# Mutating a minibinder against a CBS domain-containing protein

The target is a CBS domain-containing protein: MIAQEFKDFLKPLLKDALTPAEELAIFIDTHKTDHVMLLLANNGFSRVPVLTKDKKYVGTISMSDIVKYQKEEGVDNEKLAALDISYMTNGSYATVSPNADLTEVMHKLVDANFLPVVEADGTFLGIITRKTILKALNNLLHEFTNDYTLTKK

We start from this 66-residue minibinder: DDERIIRVLEEFAEDGLFGTIKNLLRYLAEQGRISRRIYEYARRRFGDNPRLREVLEELREYLRRQ

Here is the predicted structure of the unmutated complex.
Amino acid sequence: MIAQEFKDFLKPLLKDALTPAEELAIFIDTHKTDHVMLLLANNGFSRVPVLTKDKKYVGTISMSDIVKYQKEEGVDNEKLAALDISYMTNGSYATVSPNADLTEVMHKLVDANFLPVVEADGTFLGIITRKTILKALNNLLHEFTNDYTLTKK
Amino acid sequence: DDERIIRVLEEFAEDGLFGTIKNLLRYLAEQGRISRRIYEYARRRFGDNPRLREVLEELREYLRRQ
């Protein structure tokens, strides 16, 4: 459990941690796999949010998701290229609400490089990354004693 | 190839995905894969889009140095 004093110190920093959706690469779930692979292959390792045309969150997609789908379904390259990415979009990738507390965010970032921030109605707000959280924690470690005295028990 | 990249850019533009377009253009420039043809397409298609103005100037400077 994270001490409330740390949560209070970090809260304003975490508010600024959101990378807004309009700044991100995103795909639409009806985009064709070969078009999506052009971007994913060129970034090599990026995982990208997938939305509907109405900009509601569906999941994320990576080259690993595409390769896994192709292997499990046994489709050839020509068939794969013509499919909508909805067939292989990963709906199980961890997300958080805009109201998630630091404990939830930290736990989920152990295994995820970033977390989509999604409202209850499915609206995609953006992402929180490990990098942004690490910067906030680094700020905590350097600035905490400006506001608090640490005493060894 | 250039034609495939241009078709992808147009598809994303039709869906209003200008963040995706910006990231693709910047990535292609970083990889040395921006041709004059792709740049001229992007300038004509997105020249009036303030979200893309900065990346278009980056691409222009990249091509000037080639």

All the structures and binding outcomes here come from computation, and none has been measured.

Trial 1. We begin with R33L, in a binder loop, where the arginine hydrogen-bonds to target N42. The mutation is predicted to leave stability about the same, so the starting design remains our best so far, the incumbent. The leucine makes no lasting contact, which suggests that the hydrogen bond is dispensable.

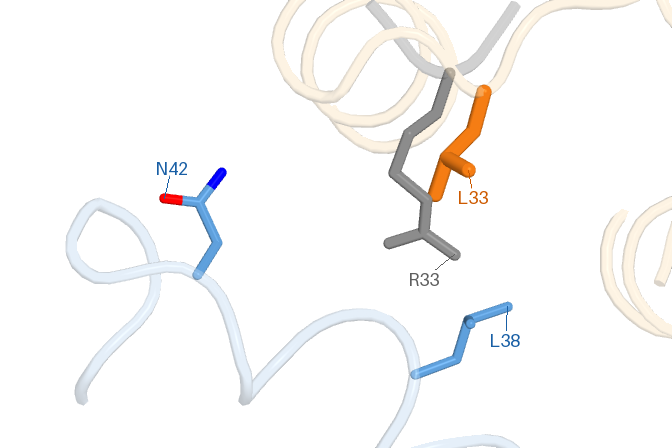
R33L, with the old side chain in gray, the new one in orange, and target L38 and N42 in blue. Each close-up shows one of several predicted models, with close polar atoms joined by dashes; the text goes by what most predictions agree on, which may be fewer bonds.

Trial 2. R4K+T20I changes both of the binder's first two helices. R4, in helix 1, hydrogen-bonds to the backbone of target D34 and rests against L38; T20, in helix 2, hydrogen-bonds to the backbone of target I26. The pair is predicted to destabilize the complex greatly. No reliable binding arrangement emerges. Losing threonine's hydroxyl is a plausible cause, but we cannot separate the two mutations.

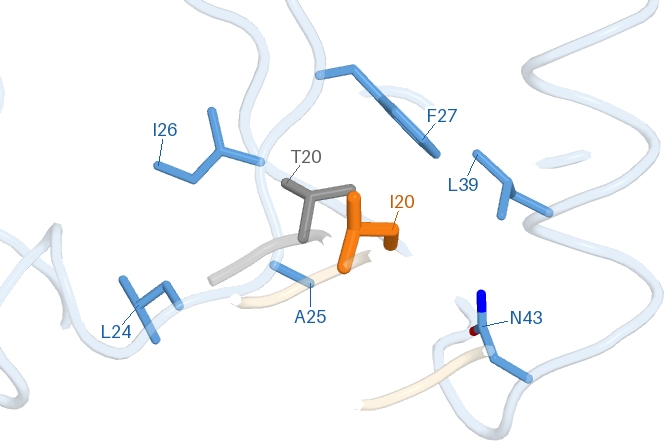
T20I among target L24, A25, I26, F27, L39 and N43.

Trial 3. T20W+R33L replaces the threonine bonded to target I26 and the arginine bonded to target N42. This is computed to be strongly unfavorable, and the binder cannot be placed with confidence. Since R33L alone is neutral, suspicion falls on tryptophan, which is bulky and, like isoleucine, has no hydroxyl.

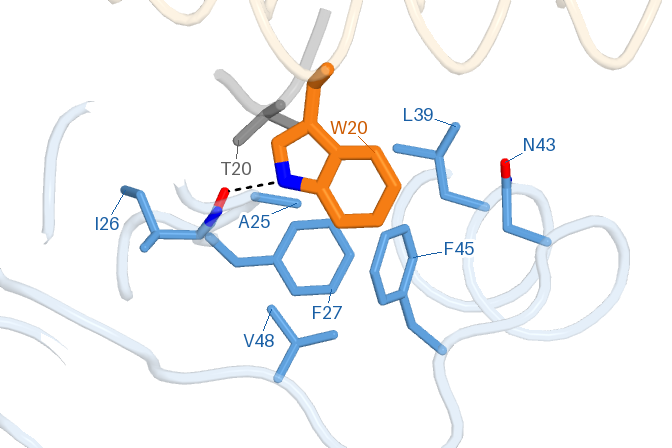
T20W with target A25, I26, F27, L39, N43, F45 and V48.

Trial 4. Now take F12I, in helix 1, where the binder's ring lies against target F27, H31 and L39. Predicted stability hardly moves, and we keep the incumbent. Isoleucine reaches only L39, and the contacts do not explain why losing the others costs so little.

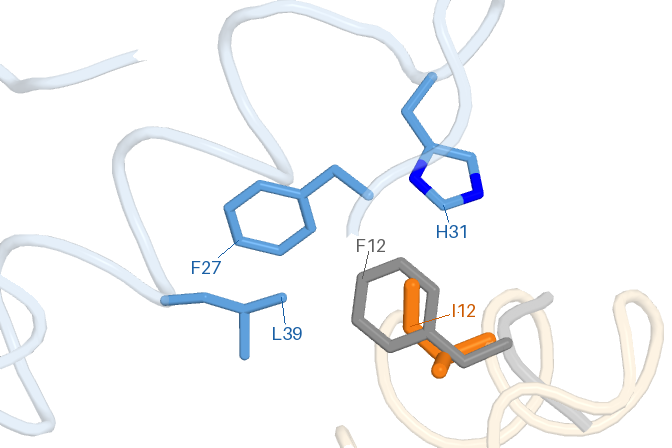
F12I beside target F27, H31 and L39.

Trial 5. F12L puts leucine in place of that same ring, next to target F27, H31 and L39. The computed effect is again neutral, and F12 stays. Leucine retains just L39, while binder L24 and L28 gain contact with target N42. A smaller hydrophobic side chain seems sufficient here.

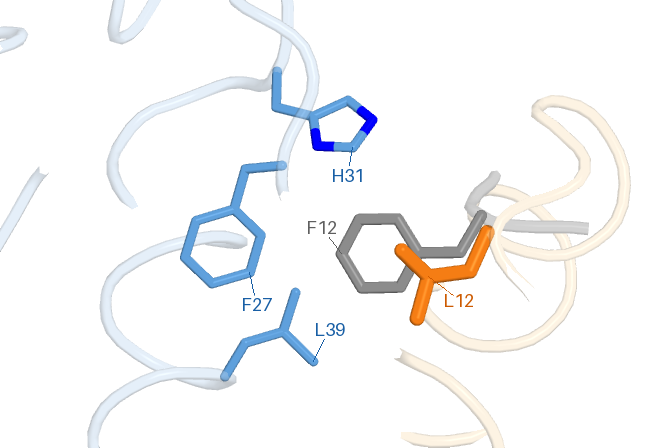
F12L beside target F27, H31 and L39.

Trial 6. G19W adds a side chain in helix 2, where the glycine only grazes target E22, E23, L24 and A25. The prediction is a large destabilization, with no trustworthy geometry to inspect. Glycine probably lets the helix approach this stretch more closely than tryptophan can.

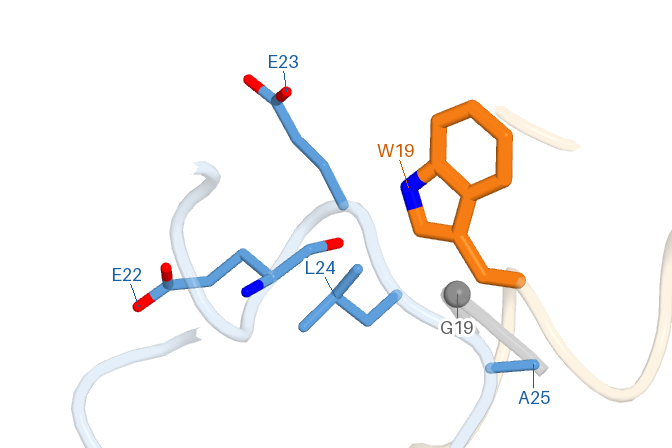
G19W facing target E22, E23, L24 and A25.

Trial 7. Y27G+E30R lies farther along helix 2. The tyrosine hydrogen-bonds to the backbone of target N42 and leans on N42 and N43, while the glutamate has no regular partner on the target. Together the mutations are predicted to stabilize the complex, and both enter the incumbent. G27 just brushes target N42 and N43, R30 brushes N43, and binder L28 now meets N42. Removing the ring may let the helix settle better, or the charge reversal may help; this trial cannot tell us which.

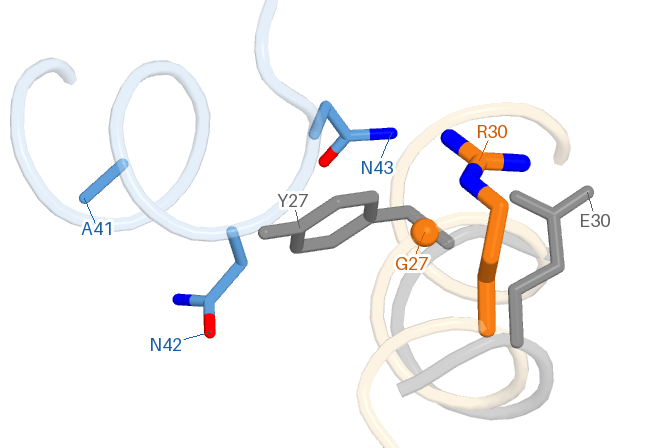
Y27G+E30R near target A41, N42 and N43.

Trial 8. D15P alters the end of helix 1, where the aspartate touches target I28, hydrogen-bonds to H31 and forms a salt bridge with K53. It is computed to be unfavorable. Proline gives up those interactions for a glancing contact with target K55. That loss is the likely cause, and proline may also distort the helix.

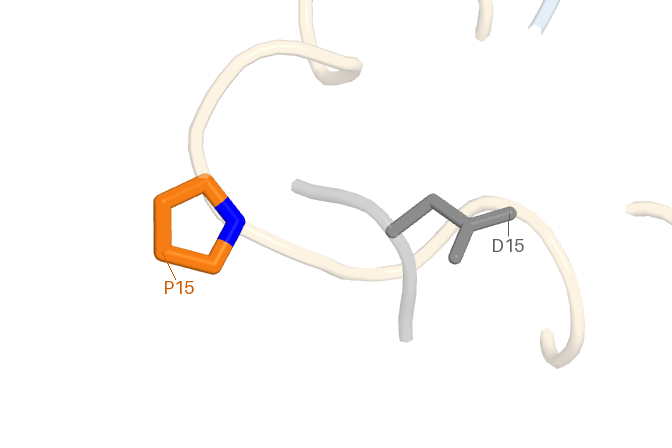
D15P, with the old binder overlaid on the new pose and no target residue near enough to draw.

Trial 9. With G19K we return to the glycine that skims target residues E22 through A25. Lysine is predicted to destabilize the complex. It does lie against target E23 and L24, but binder N23 loses its contact with target A25. As with tryptophan, crowding is a reasonable inference, even though the acidic neighbors should suit a positive charge.

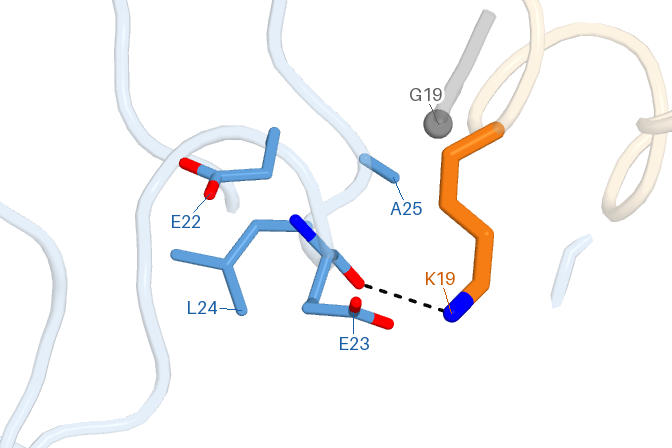
G19K facing target E22, E23, L24 and A25.

Trial 10. Q31N shortens a helix 2 side chain that rests on target N42. The change is computed to be favorable and joins the incumbent. Asparagine hydrogen-bonds to both the backbone and the side chain of N42. With one methylene fewer, the amide apparently sits at a better distance from its partner.

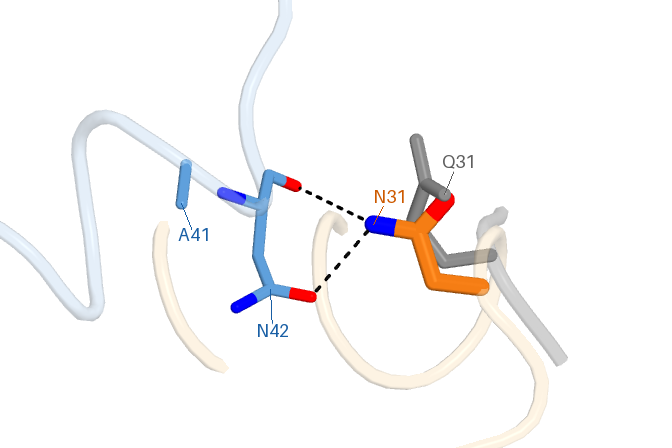
Q31N next to target A41 and N42.

Trial 11. V8A trims a helix 1 valine that sits against target H35 and L38. Alanine is predicted to stabilize the complex, and we carry it forward. It touches only H35, but its neighbors gain: binder R4 lies against target D34, binder E11 hydrogen-bonds to the backbone of target K32, and binder F12 reaches target H35. The smaller residue probably lets the helix seat more closely.

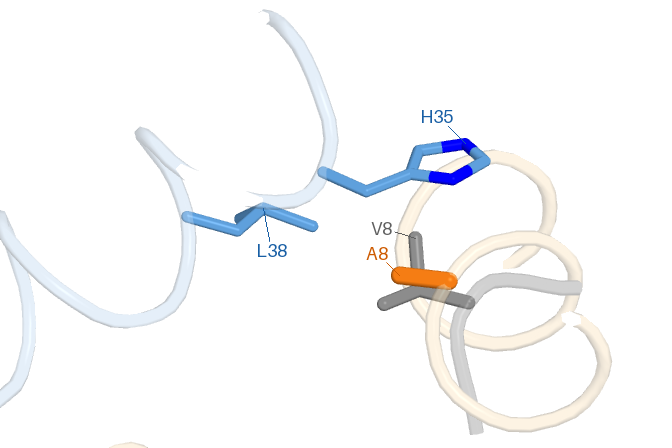
V8A against target H35 and L38.

Trial 12. L28K replaces a helix 2 leucine in contact with target N42. The computed result is unfavorable. Lysine keeps that contact and even adds a hydrogen bond to N42, but binder L24 loses target L38. The new bond may not repay the cost of partly burying a charge and disturbing hydrophobic packing.

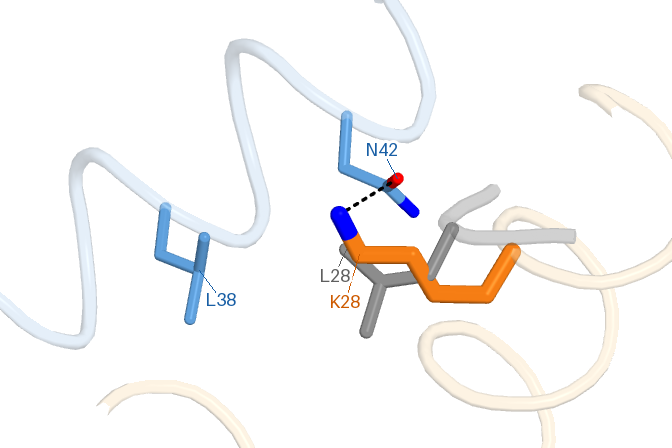
L28K with target L38 and N42.

Trial 13. R30A removes a helix 2 arginine that, in the current incumbent, hydrogen-bonds to target N43. Stability is predicted to be essentially unchanged, so R30 stays. Alanine has no persistent contact with the target, suggesting that this bond contributes little.

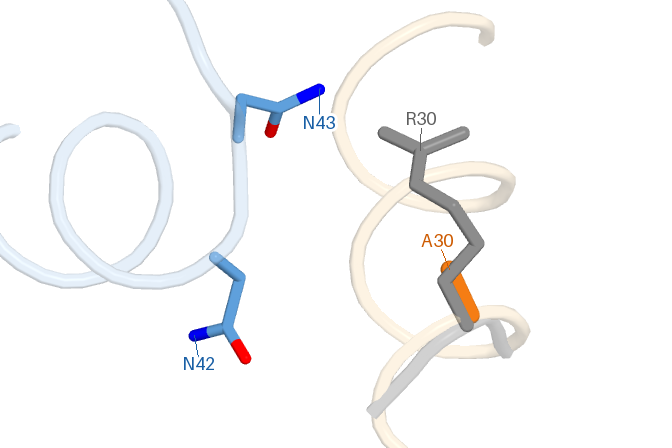
R30A near target N42 and N43.

Trial 14. Consider R4L in helix 1. By now the arginine touches target D34 and L38, with both a salt bridge to D34 and a hydrogen bond to its backbone. The swap is computed to be roughly neutral, and the incumbent stands. Leucine loses the polar interactions but still nestles against both residues, so packing may be what matters most here.

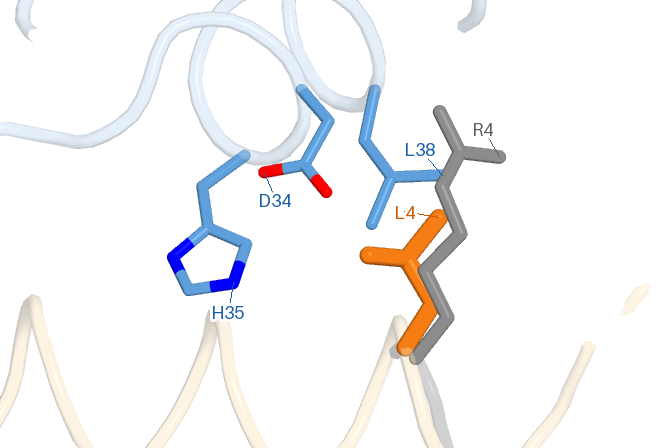
R4L alongside target D34, H35 and L38.

Trial 15. R4M+F12R changes that same arginine, on target D34 and L38, and the phenylalanine now touching target F27, H31 and H35. The combination is predicted to destabilize the complex severely. Methionine scarcely reaches L38; R12 hydrogen-bonds to both histidines but leaves F27. Binder E11 and D15 also lose contacts. A charge in the ring's hydrophobic site could be responsible, though neither mutation is tested alone.

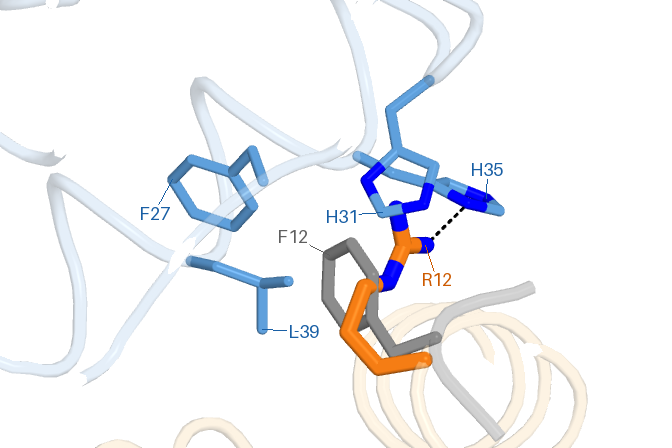
F12R among target F27, H31, H35 and L39.

Trial 16. D15R reverses the charge of the aspartate that engages target I28, H31 and K53. It is computed to be highly unfavorable. Arginine keeps only the contact with I28, and binder E11 loses its bond to the backbone of target K32. Both replacements of D15 thus point to the value of its hydrogen bond and salt bridge, and arginine may also repel K53.

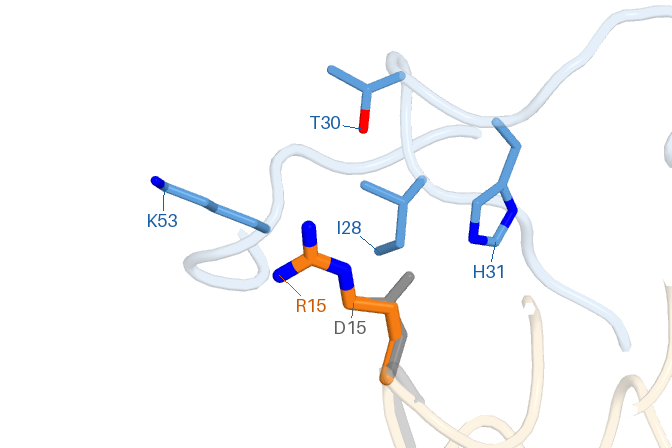
D15R with target I28, T30, H31 and K53.

Trial 17. F12Y+L28K adds a hydroxyl to the ring on target F27, H31 and H35, and replaces the leucine on target N42. The pair is predicted to destabilize the complex. Tyrosine preserves the ring's contacts and hydrogen-bonds to the backbone of H35, while lysine still touches N42. However, binder E11 loses its bond to target K32, and binder T20 loses target F27. L28K is unfavorable alone, so the effect of tyrosine remains open.

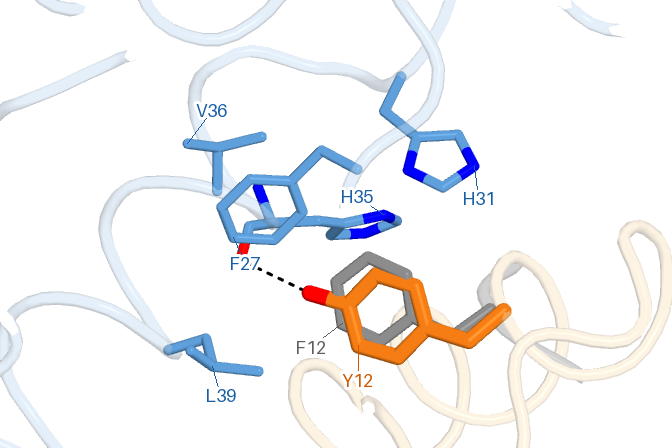
F12Y among target F27, H31, H35, V36 and L39.

The best design overall is the incumbent from trial 11, carrying V8A+Y27G+E30R+Q31N. It is computed to be far more favorable than the start, with a confidently predicted interface.

Here is its sequence: DDERIIRALEEFAEDGLFGTIKNLLRGLARNGRISRRIYEYARRRFGDNPRLREVLEELREYLRRQ

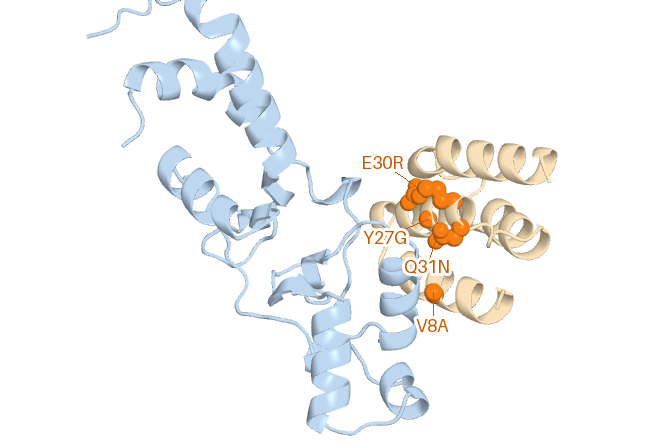
The whole final complex, with the target in pale blue, the binder in pale orange, and V8A+Y27G+E30R+Q31N as orange spheres.

So what does this target want from a binder? On helix 1, the predictions favor a small residue at position 8, facing target H35, and aspartate at 15, pairing with target H31 and K53. Position 12 suits a hydrophobic side chain, which need not be aromatic. Position 4 accepts arginine or leucine, both of which cover target D34 and L38. Binder I5, E11, L17, N23 and L24 also line the modelled interface, but no trial varies them.

On helix 2, the predictions favor glycine at 19, threonine at 20 for the backbone of target I26, and leucine at 28 with asparagine at 31 around target N42. Glycine at 27 and arginine at 30 are favored as a pair, although the arginine appears replaceable. The predictions argue against bulk at 19, proline or arginine at 15, and lysine at 28. Less directly, they also disfavor larger hydrophobic residues at 20 and arginine at 12. Overall they seem to favor a close fit, with extra hydrogen bonds helping only where that fit survives.